The target is a RidA family protein from Candidatus Marsarchaeota group 2.

Target sequence: MGQGWGVRRVLLSVESLLSSCLVGGSRNTLRRQVGGDSKYEVEFGYSRAVRVGSIVLVAATSGSDQPEPELAPDTYAQAKRAIQKINEALESLGFGLDDVVRLRVFAKRELGLEDFKRAYREFFADIRPALSLVYVSGFPSDKTILEIEAEALKDG

Starting binder sequence: SPALVAEVRVKVDDNGRGVVTIVDENDVRPIFDNIDRDQLRRMIDVLRENEDDLRAAGFEVEFPDPDDDGDPLATLRYTEDRRRRR

Backbone model:
């Protein structure tokens, strides 16, 4: 089953102790990462998100994460799901959608732009990050209509 | 018998930079990397200065001989059986 919460506490104490040795550097080298749901993360060696100091970079994230590749959800459903997964990665690293400053959307031409806008605005209408949307020839999965990558910055 | 729950390793990577990794049943992952020489020395010094506290927290603490091929500079191992009595 998993490890107990006690081991996590002692590991965080060691991380805190060692992180103090990085304060004298001119650059924050503290790095954390979280995984997502793709088997390719292990196969290629990448993470759903990486935090370095006050910055989080979230890898291109799809909204078609079913255990089986079945009928793809429509544009609205995929966009909403992708943003929710990005938020989950951010929260596990101590960030939130309010910290997002950049979004890049990679999309197939069949993207329903109005449906994307509707999903996007549910999360970002007031946050207003820098947004790019570009069309691409495709993704590894034929059912994926879009992927979204994000950059977040937190500074008090 | 006690089972390894997690291990923290402090070592030098192939580029001569310090790295701290966590090893557990599922993964080996870095938590600090691109550590320069002075920072690495401070980390080893801090671990030695806190060795008694680390052992009291349940870690087996080792500082392998730096002449050993590829060995970590420090290893902190945590097993569950060290915590069950108290």
């Amino acid at each position: 089953m998993g490890q107990g919460w006690g081991v996590r506490r002692v590991l965080l104490s060691v991380e805190s102790l060692l992180s103090s040795c990085l304060v004298g550097g001119s650059r924050n080298t503290l790095r954390r990462q979280v995984g997502g749901d793709s088997k390719y993360e292990v196969e290629f060696g990448y993470s759903r998100a990486v935090r370095v100091g006050s910055i989080v970079l979230v890898a291109a994230t799809s909204g078609s994460d079913q255990p089986e590749p079945e009928l793809a959800p429509d544009t609205y459903a995929q966009a909403k799901r992708a943003i929710q997964k990005i938020n989950e990665a951010l929260e596990s690293l101590g960030f939130g959608l309010d910290d997002v400053v950049r979004l890049r959307v990679f999309a197939k031409r069949e993207l329903g732009l109005e449906d994307f806008k509707r999903a996007y605005r549910e999360f970002f209408a007031d946050i207003r990050p820098a947004l790019s949307l570009v069309y691409v020839s495709g993704f590894p999965s034929d059912k994926t209509i879009l992927e979204i990558e994000a950059e977040a910055l937190k500074d008090g | 018998s006690p089972a390894l729950v997690a291990e923290v390793r402090v070592k030098v990577d192939d580029n001569g930079r310090g790295v701290v990794t966590i090893v557990d049943e599922n993964d080996v992952r870095p938590i600090f990397d691109n550590i320069d020489r002075d920072q690495l020395r401070r980390m080893i010094d801090v671990l030695r200065e806190n060795e008694d506290d680390l052992r009291a927290a349940g870690f087996e603490v080792e500082f392998p001989d730096p002449d050993d091929d590829g060995d970590p500079l420090a290893t902190l191992r945590y097993t569950e059986d060290r915590r069950r009595r108290r």

All structures were computed, and every reported effect rests on a prediction of the interface, not on a measurement.

## Design 1

The mutations D27->N + V28->N + F32->Y made no appreciable difference to predicted binding. All three lay in the binder's third strand. Neither the starting binder nor this variant could be placed reliably on the target, so there were no contacts to interpret. The starting binder remained the parent sequence.

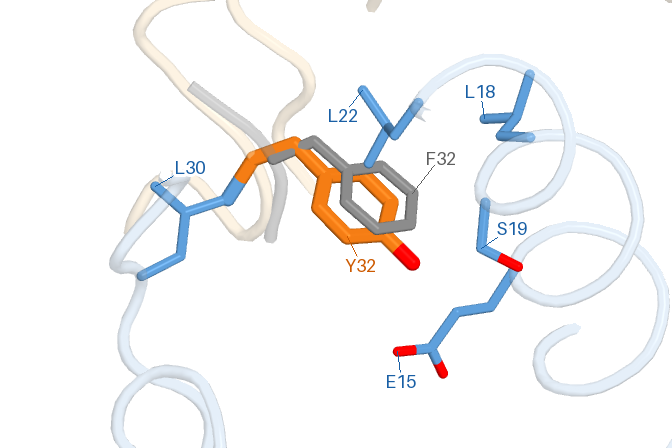
F32->Y near target E15, L18, S19, L22 and L30, with the old binder laid onto the new pose; old side chains are gray, new ones orange and target residues blue. Here and below, any dashes link polar atoms that lie close in one sampled model; the description keeps to bonds found in a majority of the models.

## Design 2

The binder carrying D27->N + D33->S roughly matched the parent sequence in predicted binding. N27 found no consistent partner, while S33 hydrogen-bonded to the backbone of target R31, including a link between the two main chains. This suggested some pairing with the target's strand, but it brought no clear benefit and the pair was not kept.

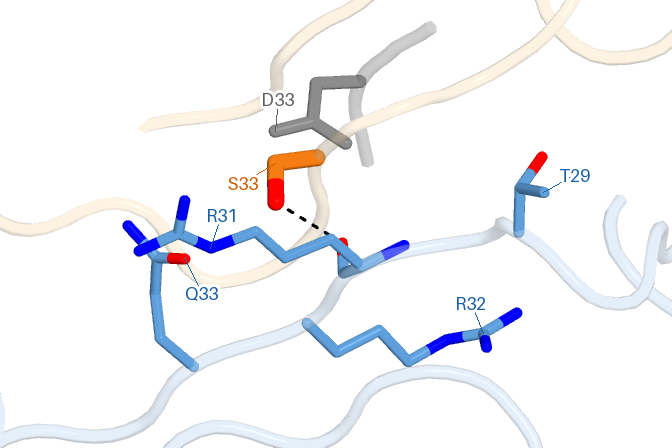
D33->S beside target T29, R31, R32 and Q33.

## Design 3

The V5->D + V20->F + I22->N variant's predicted affinity decreased. Polar residues replaced hydrophobic ones in the binder's first and second strands, and position 20 became bulkier. These changes may have disturbed the binder's own sheet, but with no dependable pose before or after, the cause stayed unclear. They were dropped.

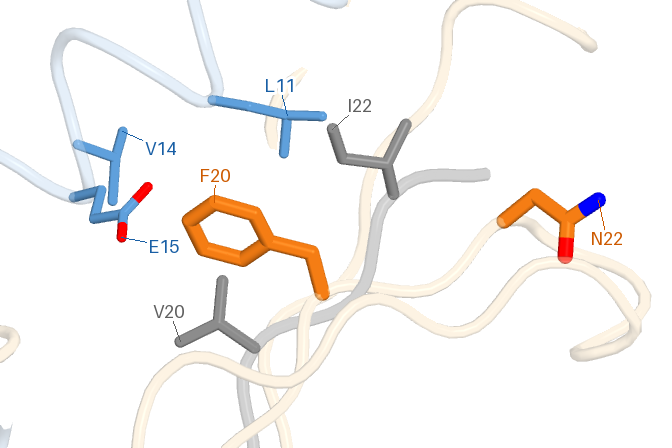
V20->F + I22->N near target L11, V14 and E15, with the old binder laid onto the new pose.

## Design 4

The E25->V + E80->R variant kept about the same predicted affinity. Removing a negative charge from a binder loop and reversing another in the fifth strand still left the binding mode unresolved. The parent sequence stayed as it was.

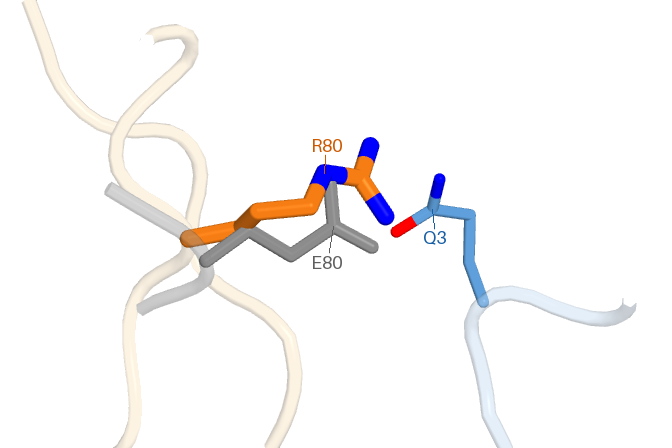
E80->R near target Q3, with the old binder laid onto the new pose.

## Design 5

Incorporating D27->N alone was not expected to alter affinity much. The amide removed a charge from the third strand while preserving the side chain's shape, but the binder still had no settled position on the target. The mutation was not retained.

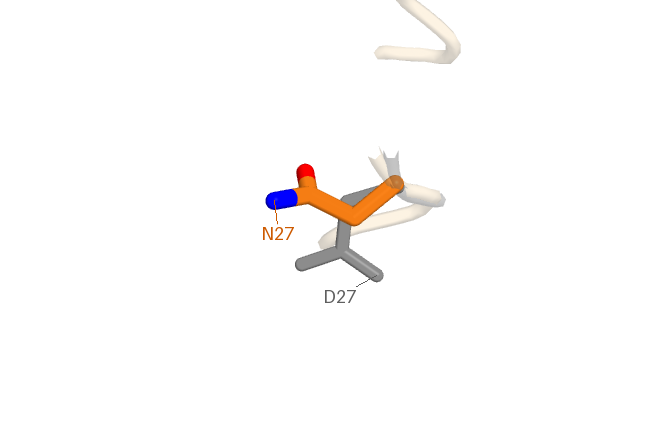
D27->N, with the old binder laid onto the new pose and no target residue close enough to be drawn.

## Design 6

Relative to the parent sequence, P30->D + F32->Y was predicted to bind far better. The binder now took a defined pose. D30 formed a salt bridge with target R32, although it also lay near the like-charged E15. Y32 hydrogen-bonded to target E15 and packed against E15, L22 and L30, bridging the target's helix and strand.

Tyrosine suited this spot, offering a ring for the leucines and a hydroxyl for the glutamate. Removing proline may also have let the third strand adopt a more regular shape. F32->Y had brought no gain alongside other mutations in design 1, and P30->D was never tested alone, so the credit belonged to the pair. This became the parent sequence.

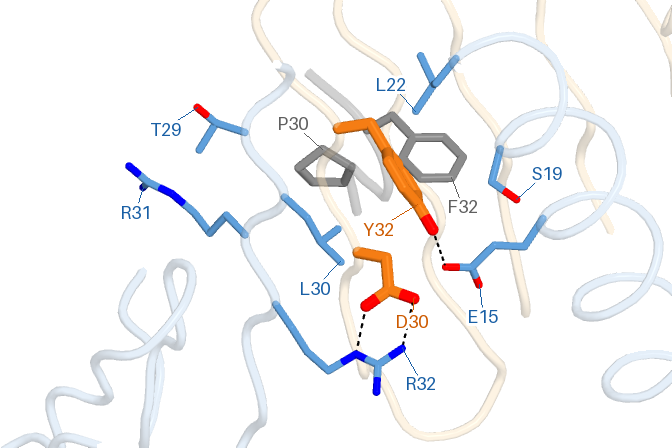
P30->D + F32->Y among target E15, S19, L22, T29, L30, R31 and R32.

## Design 7

Next came D33->S, which helped predicted binding. Like the aspartate, S33 paired through its backbone with target T29, though a hydrogen bond to target N28 disappeared. Elsewhere, binder E25 gained a salt bridge with target R8, while binder V8 and I31 lost their packing against target V14 and Q33, respectively.

A small, neutral residue may have sat more easily at this end of the paired strands, but the contacts gave no clear explanation. The mutation had shown no benefit alongside D27->N in design 2, so it probably depended on the new pose. It was carried forward.

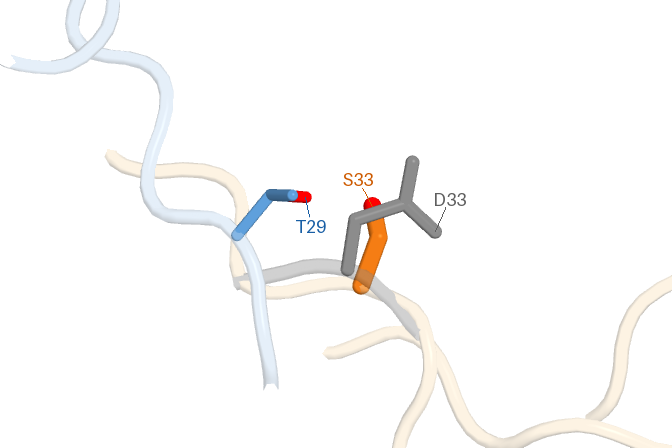
D33->S beside target T29.

## Design 8

The binder carrying I22->Q fell far short of the parent sequence in predicted binding. I22, in the second strand, had packed against E15 on the target's helix, and with glutamine the complex no longer had a reliable pose. Branched, hydrophobic isoleucine probably supported both the strand and its fit against the helix in a way a flexible amide could not. The loss with I22->N in design 3 was consistent with this, though other mutations were involved there. I22 stayed.

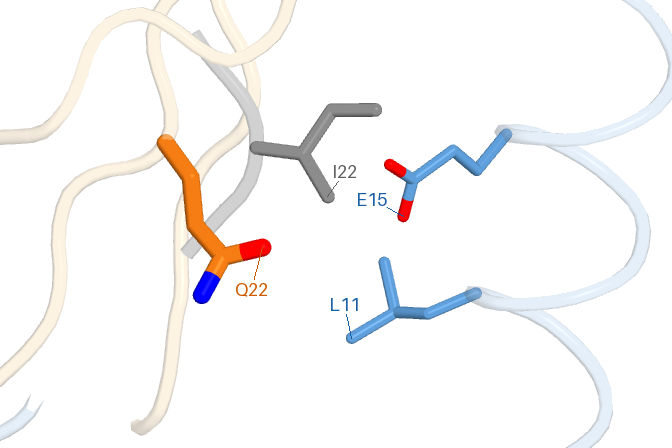
I22->Q near target L11 and E15, with the variant laid onto the earlier design's pose.

## Design 9

The D30->P + Y32->Q + R42->Y variant's predicted affinity decreased sharply, and the defined pose was lost. D30 had paired with target R32, and Y32 had contacted target E15, L22 and L30. R42, in the binder's helix, had packed against target C21 and hydrogen-bonded to the backbones of C21 and V23.

Proline could not form the salt bridge, glutamine lacked the ring, and tyrosine was probably a poor substitute for arginine as a donor to backbone carbonyls. Any of these could have caused the loss, and all were discarded.

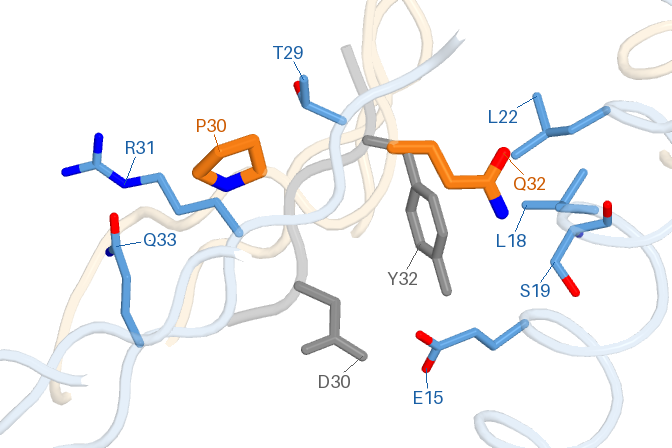
D30->P + Y32->Q near target E15, L18, S19, L22, T29, R31 and Q33, with the variant laid onto the earlier design's pose.

## Design 10

The V23->A + V28->N + V46->A variant gained predicted affinity. Position 23 only grazed target L11 with either residue. V28 had packed against target R32 and V34, whereas N28 kept V34 and added a hydrogen bond to the backbone of G35. In the binder's helix, A46 still touched target L17 but no longer reached C21.

Elsewhere, binder D27 came close to the like-charged target E41, the salt bridge from binder E25 to target R8 broke, and binder F59 left target L11. The new hydrogen bond or a closer fit between helices could have outweighed these costs, but no mutation was isolated. All three entered the parent sequence.

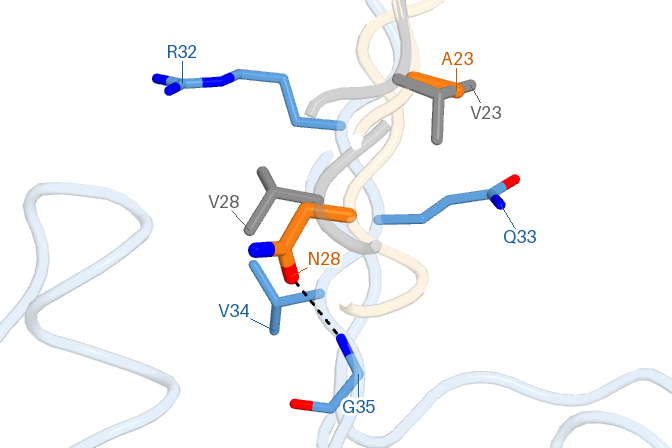
V23->A + V28->N, with target R32, Q33, V34 and G35 drawn.

## Design 11

Incorporating R29->N + A46->I was expected to reduce affinity greatly. N29 preserved the backbone pairing with target Q33 but lost arginine's packing against it. I46 reached target C21 as well as L17, much as valine had. Meanwhile, binder D36 lost its backbone-directed hydrogen bond and packing with target S26, and binder Q39 lost its packing with target G25.

The larger residue at 46 may have shifted the binder's helix away from that target loop, although the shorter side chain at 29 could equally have been responsible. Neither was kept.

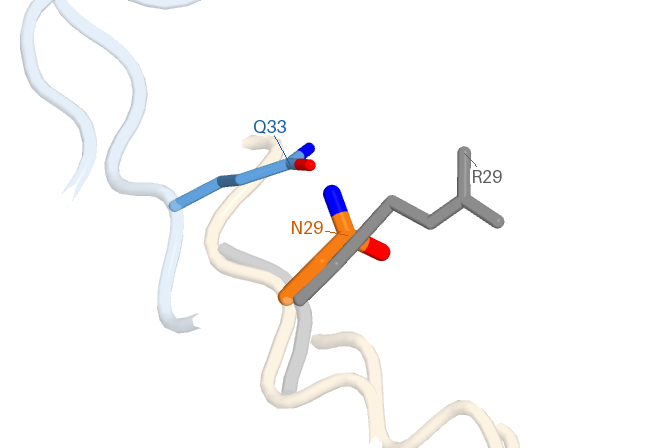
R29->N beside target Q33.

## Design 12

Relative to the parent sequence, D27->N was predicted to bind better. D27 had sat near the negative charge of target E41. N27 instead hydrogen-bonded to E41 and to the backbone of target Y46, and it packed against target G35 while pairing with its main chain. Binder N28 lost its packing against target V34.

The amide apparently turned a repulsion into a hydrogen bond and extended the strand pairing. The same mutation had done little in design 5, presumably because no stable pose yet held it beside E41. This time it joined the parent sequence.

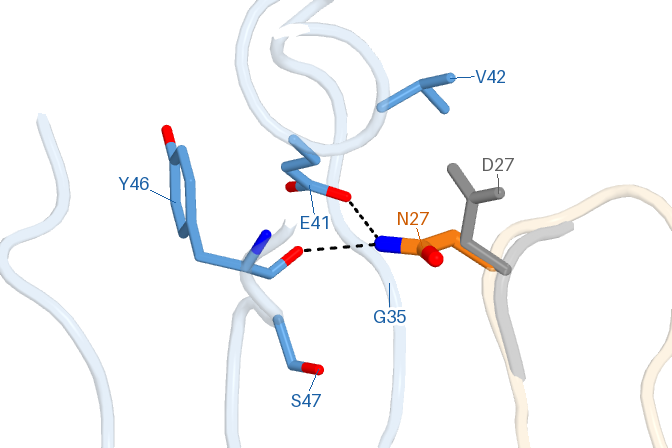
D27->N among target G35, E41, V42, Y46 and S47.

## Design 13

The next mutation, D30->T, left predicted binding about the same. Threonine replaced the salt bridge to target R32 with a hydrogen bond and still packed against that residue. It gave up packing with target E15 and L30 but removed the like-charge pairing with E15, and binder F59 regained contact with target L11. These effects may have cancelled, and a negative charge at 30 appeared dispensable. The parent sequence kept D30.

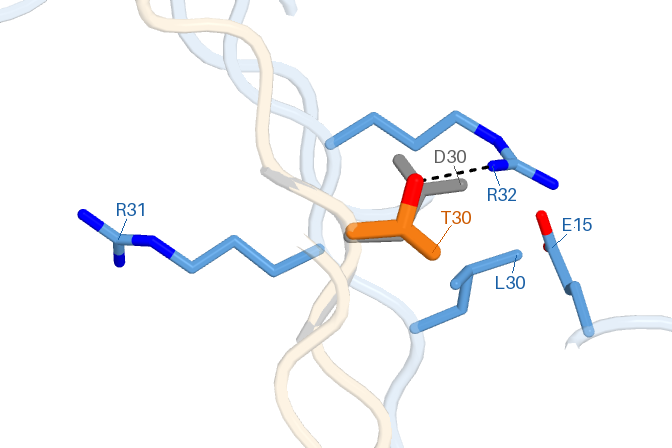
D30->T among target E15, L30, R31 and R32.

## Design 14

The binder carrying Y32->N + D36->E + L54->F greatly underperformed the parent sequence in predicted binding. Y32 had hydrogen-bonded to target E15 and packed against E15, S19, L22 and L30, of which N32 reached only L30. In the following loop, D36 had hydrogen-bonded to the side chain and backbone of target S26, whereas the longer E36 held no lasting contact. F54, in the binder's helix, packed against target V10 and V14, which leucine had only brushed.

Binder V8 also regained target V14, but binder D30, N34 and Q39 lost contacts with target E15, R27 and G25, respectively. The losses around the ring and loop probably outweighed the added packing, though the individual effects could not be separated. The set was dropped.

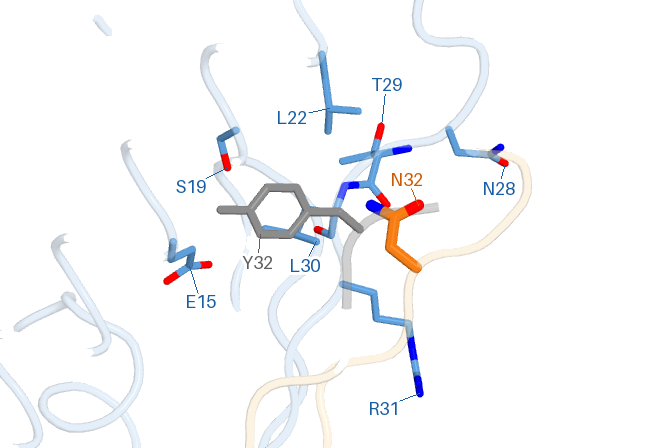
Y32->N among target E15, S19, L22, N28, T29, L30 and R31.

## Design 15

The N50->D variant's predicted affinity was maintained. Both residues made only glancing contact with target L17 from the binder's helix, so the added charge probably lay too far toward the edge of the interface to matter. N50 stayed.

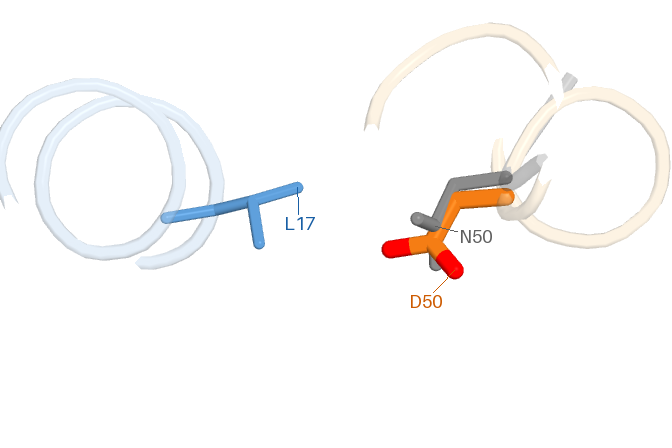
N50->D beside target L17.

## What the predictions favor

The best overall was design 12, which carried V23->A + D27->N + V28->N + P30->D + F32->Y + D33->S + V46->A. It had a confidently modelled interface and was predicted to bind far better than the starting binder.

Final binder sequence: SPALVAEVRVKVDDNGRGVVTIADENNNRDIYSNIDRDQLRRMIDALRENEDDLRAAGFEVEFPDPDDDGDPLATLRYTEDRRRRR

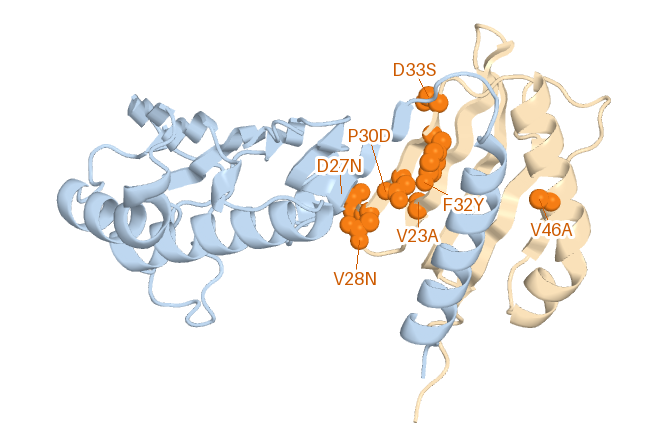
The final complex, with the target pale blue, the binder pale orange and side chains that differ from the start as orange spheres.

The predictions favored a binder that paired with the target's strand while covering the neighbouring helix. Binder N27, R29, I31 and S33 made backbone hydrogen bonds with target G35, Q33, R31 and T29, respectively. Along this strand, the preferred side chains were a neutral amide at 27 beside target E41, aspartate or threonine at 30 facing target R32, tyrosine at 32 between target E15 and the leucines, and serine at 33. Asparagine at 28 also fitted, though its benefit was never isolated.

The target's helix was met mainly by hydrophobic side chains. Binder A6 and I22 covered target L11; I35, M43, A46 and L47 covered the patch formed by target L17, L18, C21 and L22; and A57, F59, L76 and Y78 covered target V7, V10 and V14. Polar binder residues N34, D36, Q39 and R42 held the end of that helix and the following loop, largely through the target's backbone. Many of these positions were never varied, so their importance was inferred from contacts alone.

The clearest things to avoid were a polar replacement for I22 and a negative charge at 27. Proline at 30, loss of the ring at 32, asparagine at 29, glutamate at 36, tyrosine at 42 and isoleucine at 46 also warranted caution, although each appeared in a large predicted loss only alongside other mutations.